# A nanobody against an integrase DNA-binding domain

A tryptophan in a helix near the end of the chain was the landmark of this site, which also took in a glycine-rich strand and the loop beyond it. The target was an integrase DNA-binding domain-containing protein from Roseomonas mucosa, and the binder was a nanobody.

Target sequence: MKVRALLAKGEAKRTSDGGNLYLVVTGPETGNWALRYMREGKAREMGLGAAVLDGRGAGLTLAEARDEAARLVRILRDGGDPLAVWIGME

Starting nanobody: QVQLVETGGGLVQAGGSLRLSCATSGFDLNYVFAGWYRQAPGKERELVASIFINGITKYADSVKGRFTISRDNAKNTISLEMNSLKPDDTAVYYCNINDVYDYDISNWGQGTQVTVSS

Predicted structure:
Amino acid sequence: MKVRALLAKGEAKRTSDGGNLYLVVTGPETGNWALRYMREGKAREMGLGAAVLDGRGAGLTLAEARDEAARLVRILRDGGDPLAVWIGME
Amino acid sequence: QVQLVETGGGLVQAGGSLRLSCATSGFDLNYVFAGWYRQAPGKERELVASIFINGITKYADSVKGRFTISRDNAKNTISLEMNSLKPDDTAVYYCNINDVYDYDISNWGQGTQVTVSS
Repeated sequence: MKVRALLAKGEAKRTSDGGNLYLVVTGPETGNWALRYMREGKAREMGLGAAVLDGRGAGLTLAEARDEAARLVRILRDGGDPLAVWIGME
Repeated sequence: QVQLVETGGGLVQAGGSLRLSCATSGFDLNYVFAGWYRQAPGKERELVASIFINGITKYADSVKGRFTISRDNAKNTISLEMNSLKPDDTAVYYCNINDVYDYDISNWGQGTQVTVSS
């Protein structure tokens, strides 16, 4: 995934990272990471946080977003609810 | 109908403090992630502070230790406390709020000007 090019283009669209993780561009230099998954027979989506290009920023880099997505997918595989964990209730 | 109104900007001397507020309506702040962006003339918009849905905060290196983002569900506000302000902090500051279920819509206010004089 070429995050810098996608944010610079600023076209409103969703781009898969090849798994459950998506970059959702909302405008020039603005985008959000999202997780898309199946739970209890339903397609579910949840936003994770703002995208940034490097670790000096106030959001999630691609590497950080991948780490969170992997953690949440493991919770899903174990029968848990990724949303409940992400909001800090479990 | 969702609304965002930023307030609290102004002119301050270097080393001074300001508190920005983002009044929100139409959100449950327990299910949002939010951030403060800034844009100086001729520069790209920069995310300087985020608060995640679980309450964790992150800051750009340029403001770390000086800025604090918070949310207050009872008052429906997202705030940015800015201390030890520098001339380089001069910009228009924008609140951005995203619902965890509806994160593909950009919710921006008109912004509030912060000017830091030396």

All structures and outcomes here were computed, and none was measured. Numbering runs sequentially along each chain rather than by an antibody scheme, and every change was made in the binder.

## CDR1 and CDR2 at the target's helix and loop

Scoring Y31I, in CDR1, suggested much poorer binding to the target. Tyr31 had only grazed target Ile87, and isoleucine made no lasting contact. Nearby, binder Phe33 lost target Asn32 and Gly47 while gaining Ala50, so the cost may have been indirect.

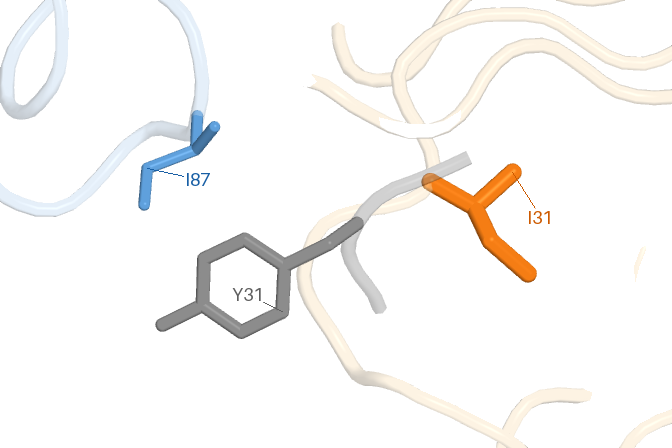
Y31I beside target Ile87, with the old side chain in gray, the new one in orange and target residues in blue. These views use one predicted model apiece and draw its polar contacts as dashes; the text goes by what most predictions agree on, which may be fewer bonds.

When we introduced N54H in CDR2, the prediction was tighter binding. Asn54 had rested against target Ile87, whereas histidine lay against Trp86, Met89 and Glu90. Its ring probably offered this stretch a broader surface than the small amide had. This variant became the running best.

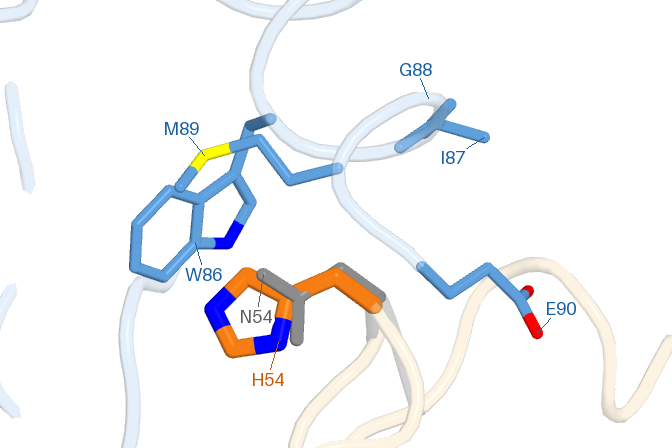
N54H with target residues Trp86 through Glu90.

Against the target, the variant with K58Y in CDR2 and N98D in CDR3 was predicted to perform far worse than the running best. Lys58 had formed a salt bridge with target Glu64 and a hydrogen bond to the Gly59 backbone, while Asn98 had hydrogen-bonded to target Asn32. Tyrosine cannot supply the positive charge, but the variant could not be placed reliably on the target, and neither change could be singled out.

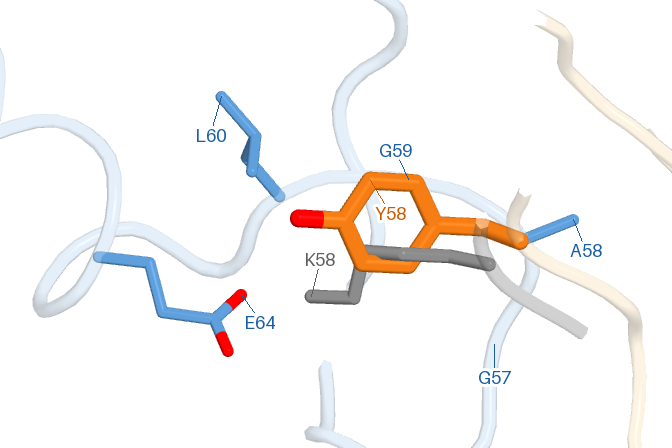
K58Y with target Gly57 through Leu60 and Glu64.

## CDR2 and CDR3 across the helix and sheet

Scoring I53A in CDR2 with D104A in CDR3 suggested better binding. Ile53 had leaned on target Trp86 and Ile87; alanine kept only Ile87, but binder His54 gained a backbone hydrogen bond with Trp86. Ala104 gave up a salt bridge to target Arg14 and merely brushed Val24 and Thr26. Trimming position 53 may have let the loop settle, although the credit could not be divided. Both changes were carried forward.

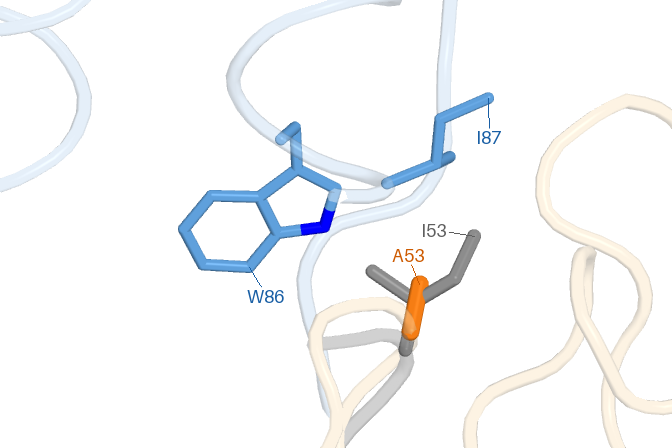
I53A beside target Trp86 and Ile87.

With N98G and A104D introduced into CDR3, we saw looser predicted binding. Glycine had no side chain to bond with target Asn32, and the restored aspartate did not recover its salt bridge to Arg14. Binder His54 also lost its backbone bond with target Trp86, so several things may have contributed.

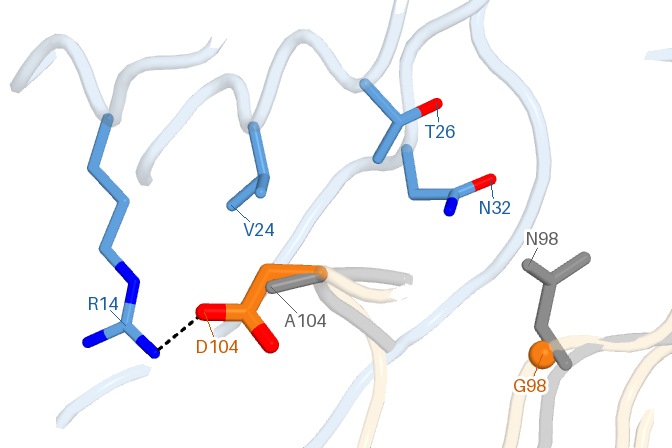
N98G and A104D with target Arg14, Val24, Thr26 and Asn32.

The variant carrying A53V and V100A was predicted to perform worse than the running best. Val53 still touched target Ile87, and Ala100 in CDR3 kept the backbone hydrogen bond to target Gly47. The visible losses lay elsewhere: binder Phe33 left target Leu48, and His54 lost its backbone bond with Trp86.

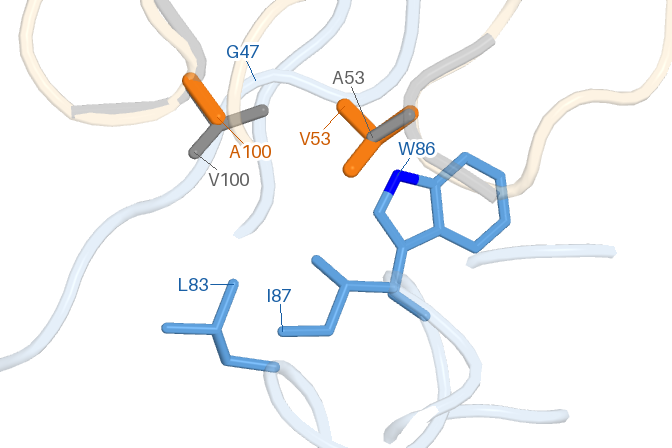
A53V and V100A with target Gly47, Leu83, Trp86 and Ile87.

Scoring A53M suggested poorer binding. Methionine traded alanine's contact with target Ile87 for one with Trp86, and nothing else shifted. That exchange did not clearly explain the result.

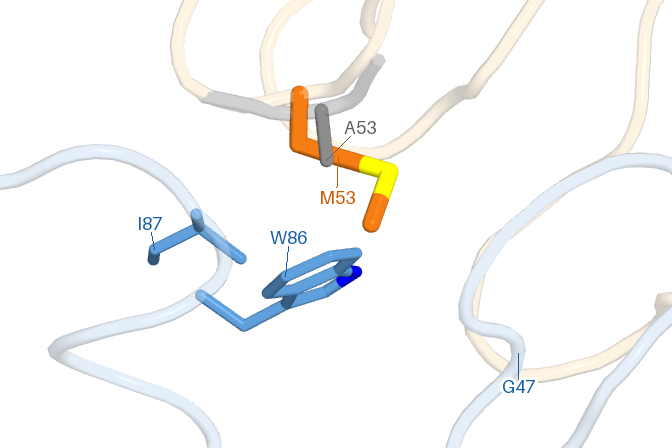
A53M with target Gly47, Trp86 and Ile87.

Introducing A53G and Y103W gave much looser predicted binding. Gly53 only skimmed the target helix. In CDR3, Trp103 covered the same target residues as tyrosine (Val24, Ala34 and Glu45 through Gly47) but lost the hydrogen bonds to Arg14 and Glu45. Binder Lys58 also lost its bond to target Gly59. The missing hydroxyl was a plausible cause, though glycine may also have loosened CDR2.

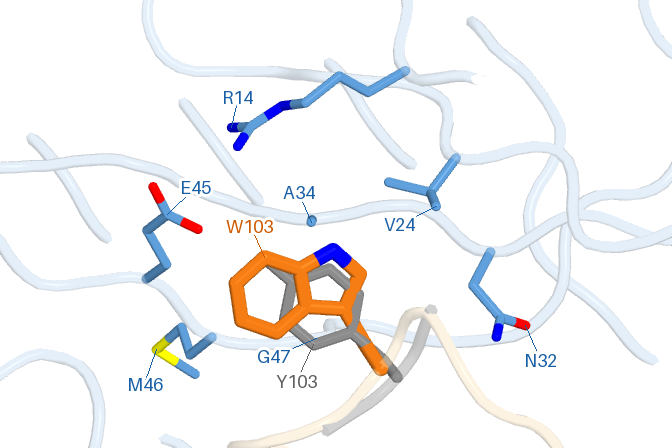
Y103W with target Arg14, Val24, Asn32, Ala34 and Glu45 through Gly47.

## CDR1 over the glycine-rich strand

The F33G variant was predicted to perform worse than the running best. Phe33 had lain across target Asn32, Gly47, Leu48 and Gly49, where the glycines leave backbone open to a flat ring. Gly33 held none of these contacts, and the backbone bonds from binder His54 to target Trp86 and binder Val100 to target Gly47 disappeared too.

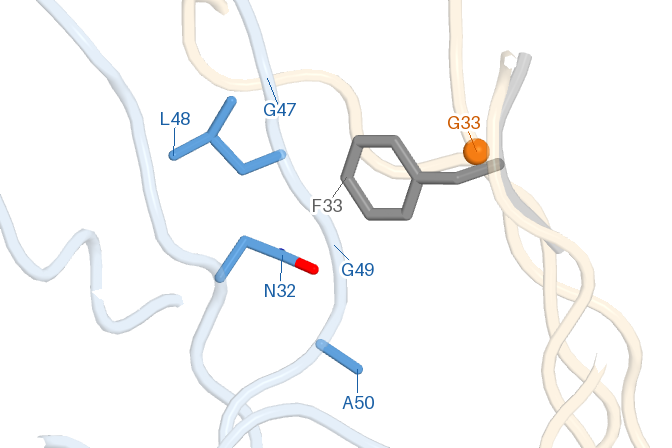
F33G with target Asn32 and Gly47 through Ala50.

Scoring N30K with F33V suggested much poorer binding. Lys30, like the asparagine before it, hardly met target Ile87. Val33 kept only Gly49 from the target patch that the ring had covered, and binder Tyr103 lost its bond to target Arg14.

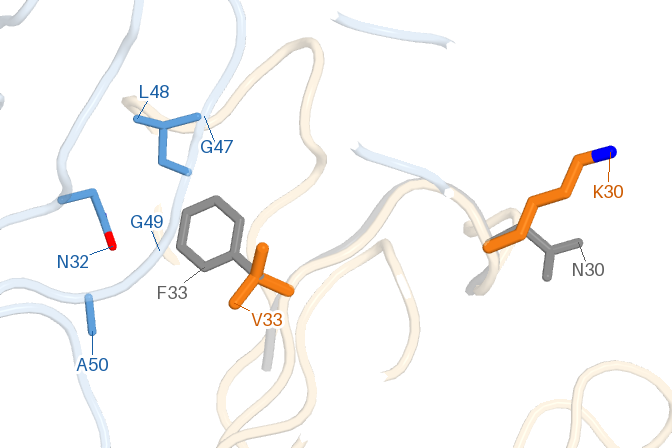
N30K and F33V with target Asn32 and Gly47 through Ala50.

When we introduced F33V alone, predicted binding was again much looser. Valine once more reached only target Gly49, so this change was enough for a large loss without Lys30. A short, branched side chain probably could not replace the ring, although the contacts did not explain why it fared worse than glycine.

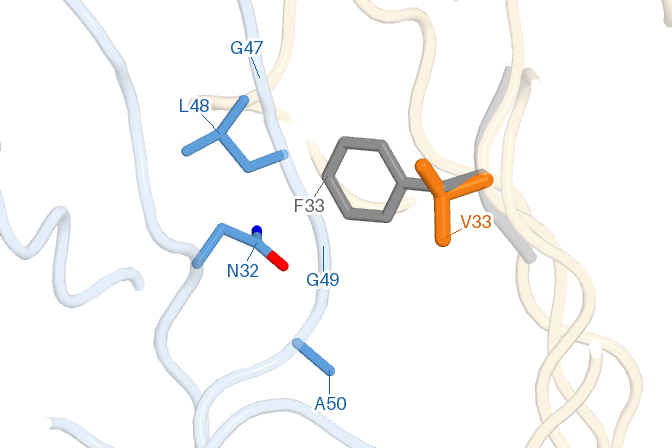
F33V with target Asn32 and Gly47 through Ala50.

## CDR2 and the neighbouring loops

The variant with Y31D in CDR1 and Y59F in CDR2 was predicted to perform on par with the running best. Tyr31, by now resting on target Ile87, gave way to an aspartate that scarcely touched it. Phe59 remained at the fringe of target Gly57 and Ala58. Binder Tyr103 lost its bond to target Arg14, which suggested that this bond was dispensable.

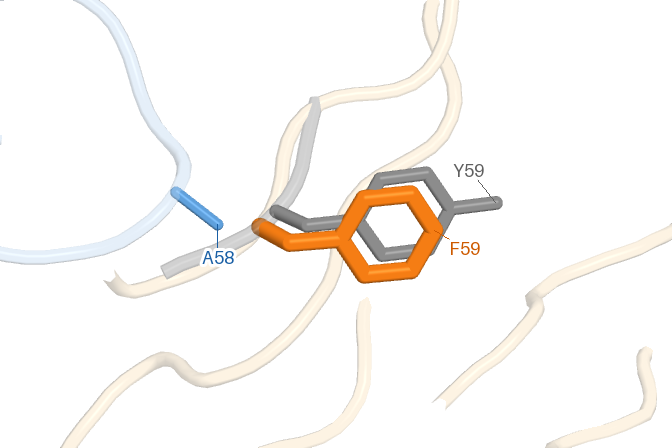
Y59F beside target Ala58.

Scoring A53P suggested essentially unchanged binding. Proline kept target Ile87 and added Trp86, while binder Phe52 picked up target Leu48. The loop apparently tolerated the rigid ring without profiting from it.

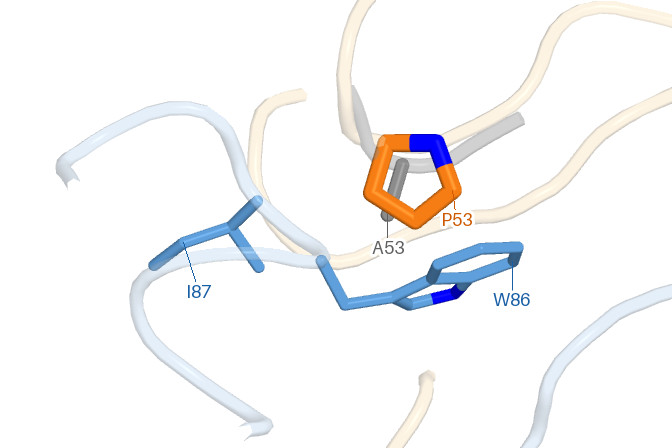
A53P beside target Trp86 and Ile87.

With F33L and Y59D introduced, we saw looser predicted binding. Leucine covered target Gly47 through Gly49 but missed Asn32, and Asp59 stayed as peripheral as tyrosine had been. Binder Asn98 and Tyr103 lost their bonds to target Asn32 and Arg14, respectively. The earlier variants at position 33 made leucine the likelier cause, though it was not tested alone.

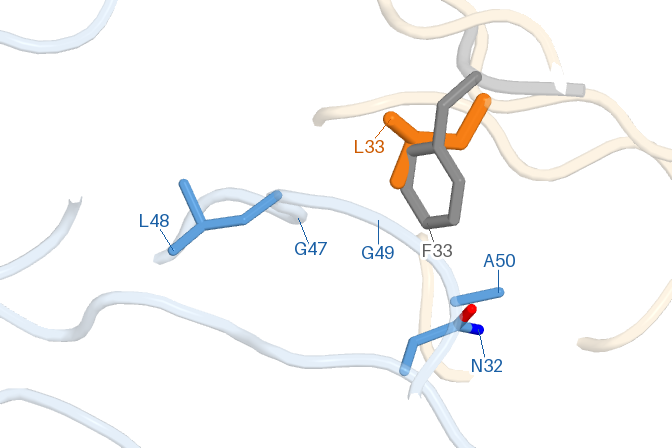
F33L with target Asn32 and Gly47 through Ala50.

The A53E variant was predicted to perform about as well as the running best. Glutamate moved from target Ile87 to Trp86 and formed a salt bridge with Arg71, but it also came close to target Glu68. Attraction and repulsion may have cancelled.

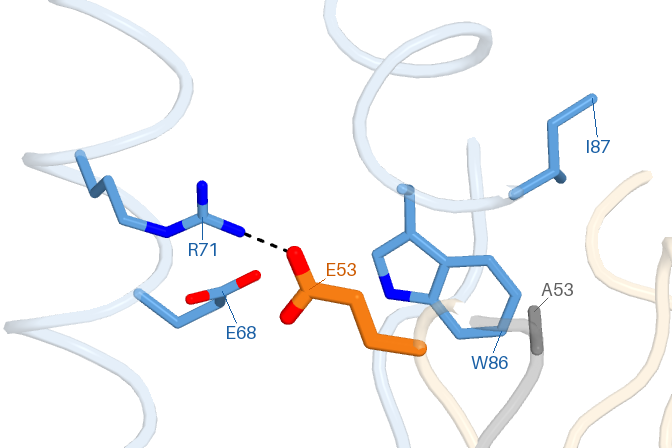
A53E with target Glu68, Arg71, Trp86 and Ile87.

Scoring S50T in CDR2 with V100I in CDR3 suggested better binding. Threonine preserved serine's hydrogen bond to the backbone of target Ala58. Isoleucine kept the backbone bond to target Gly47 and now pressed against that residue as well, while binder His54 gained target Ile87. Each change added a carbon and may have filled a little space, but neither was isolated. The pair joined the running best.

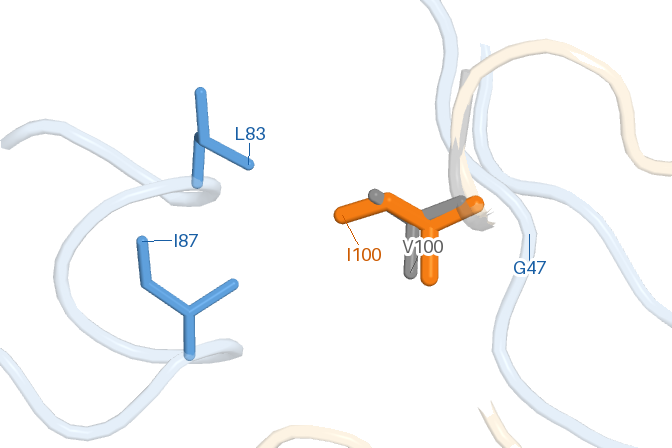
V100I with target Gly47, Leu83 and Ile87.

When we introduced Y31T and K58R, predicted binding held steady. Threonine lost tyrosine's contact with target Ile87, while arginine reproduced lysine's contacts with target Ala58, Gly59 and Glu64. Either basic side chain seemed to serve. Since threonine and aspartate were both tolerated at position 31, albeit in later designs and with second changes, the earlier cost of isoleucine remained largely unexplained.

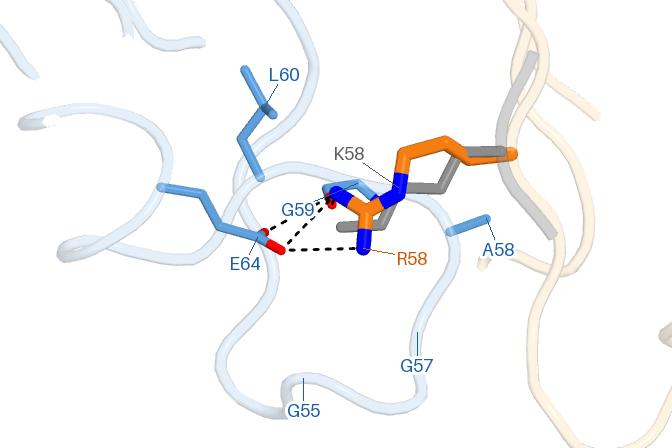
K58R with target Gly55, Gly57 through Leu60 and Glu64.

## The whole interface

The best design carried S50T, I53A, N54H, V100I and D104A. It was predicted to bind far better than the starting nanobody, with a confidently modelled interface.

Final nanobody: QVQLVETGGGLVQAGGSLRLSCATSGFDLNYVFAGWYRQAPGKERELVATIFAHGITKYADSVKGRFTISRDNAKNTISLEMNSLKPDDTAVYYCNINDIYDYAISNWGQGTQVTVSS

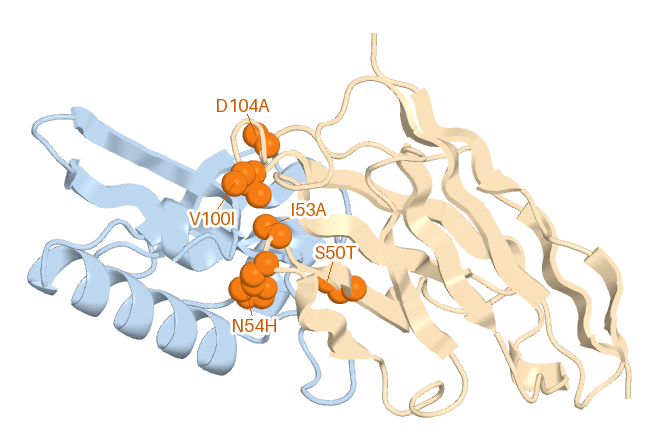
The final complex, with the target in pale blue, the binder in pale orange and the changed side chains as orange spheres.

The predictions favored a flat aromatic ring at binder position 33, spanning target Asn32 and Gly47 through Gly49, and histidine at 54 against the Trp86 helix. Beside it, alanine at 53 sufficed; proline and glutamate added nothing, and methionine did worse. The favored design also had threonine at 50, bonded to the target Ala58 backbone, and isoleucine at 100 against target Gly47.

On the evidence of paired changes, the predictions also favored keeping a positive charge at binder position 58 for target Glu64, asparagine at 98 for target Asn32, and tyrosine at 103 for target Glu45. An acid at 104 appeared unnecessary. The clearest things to avoid were smaller, non-aromatic side chains at 33, especially valine, and isoleucine at 31.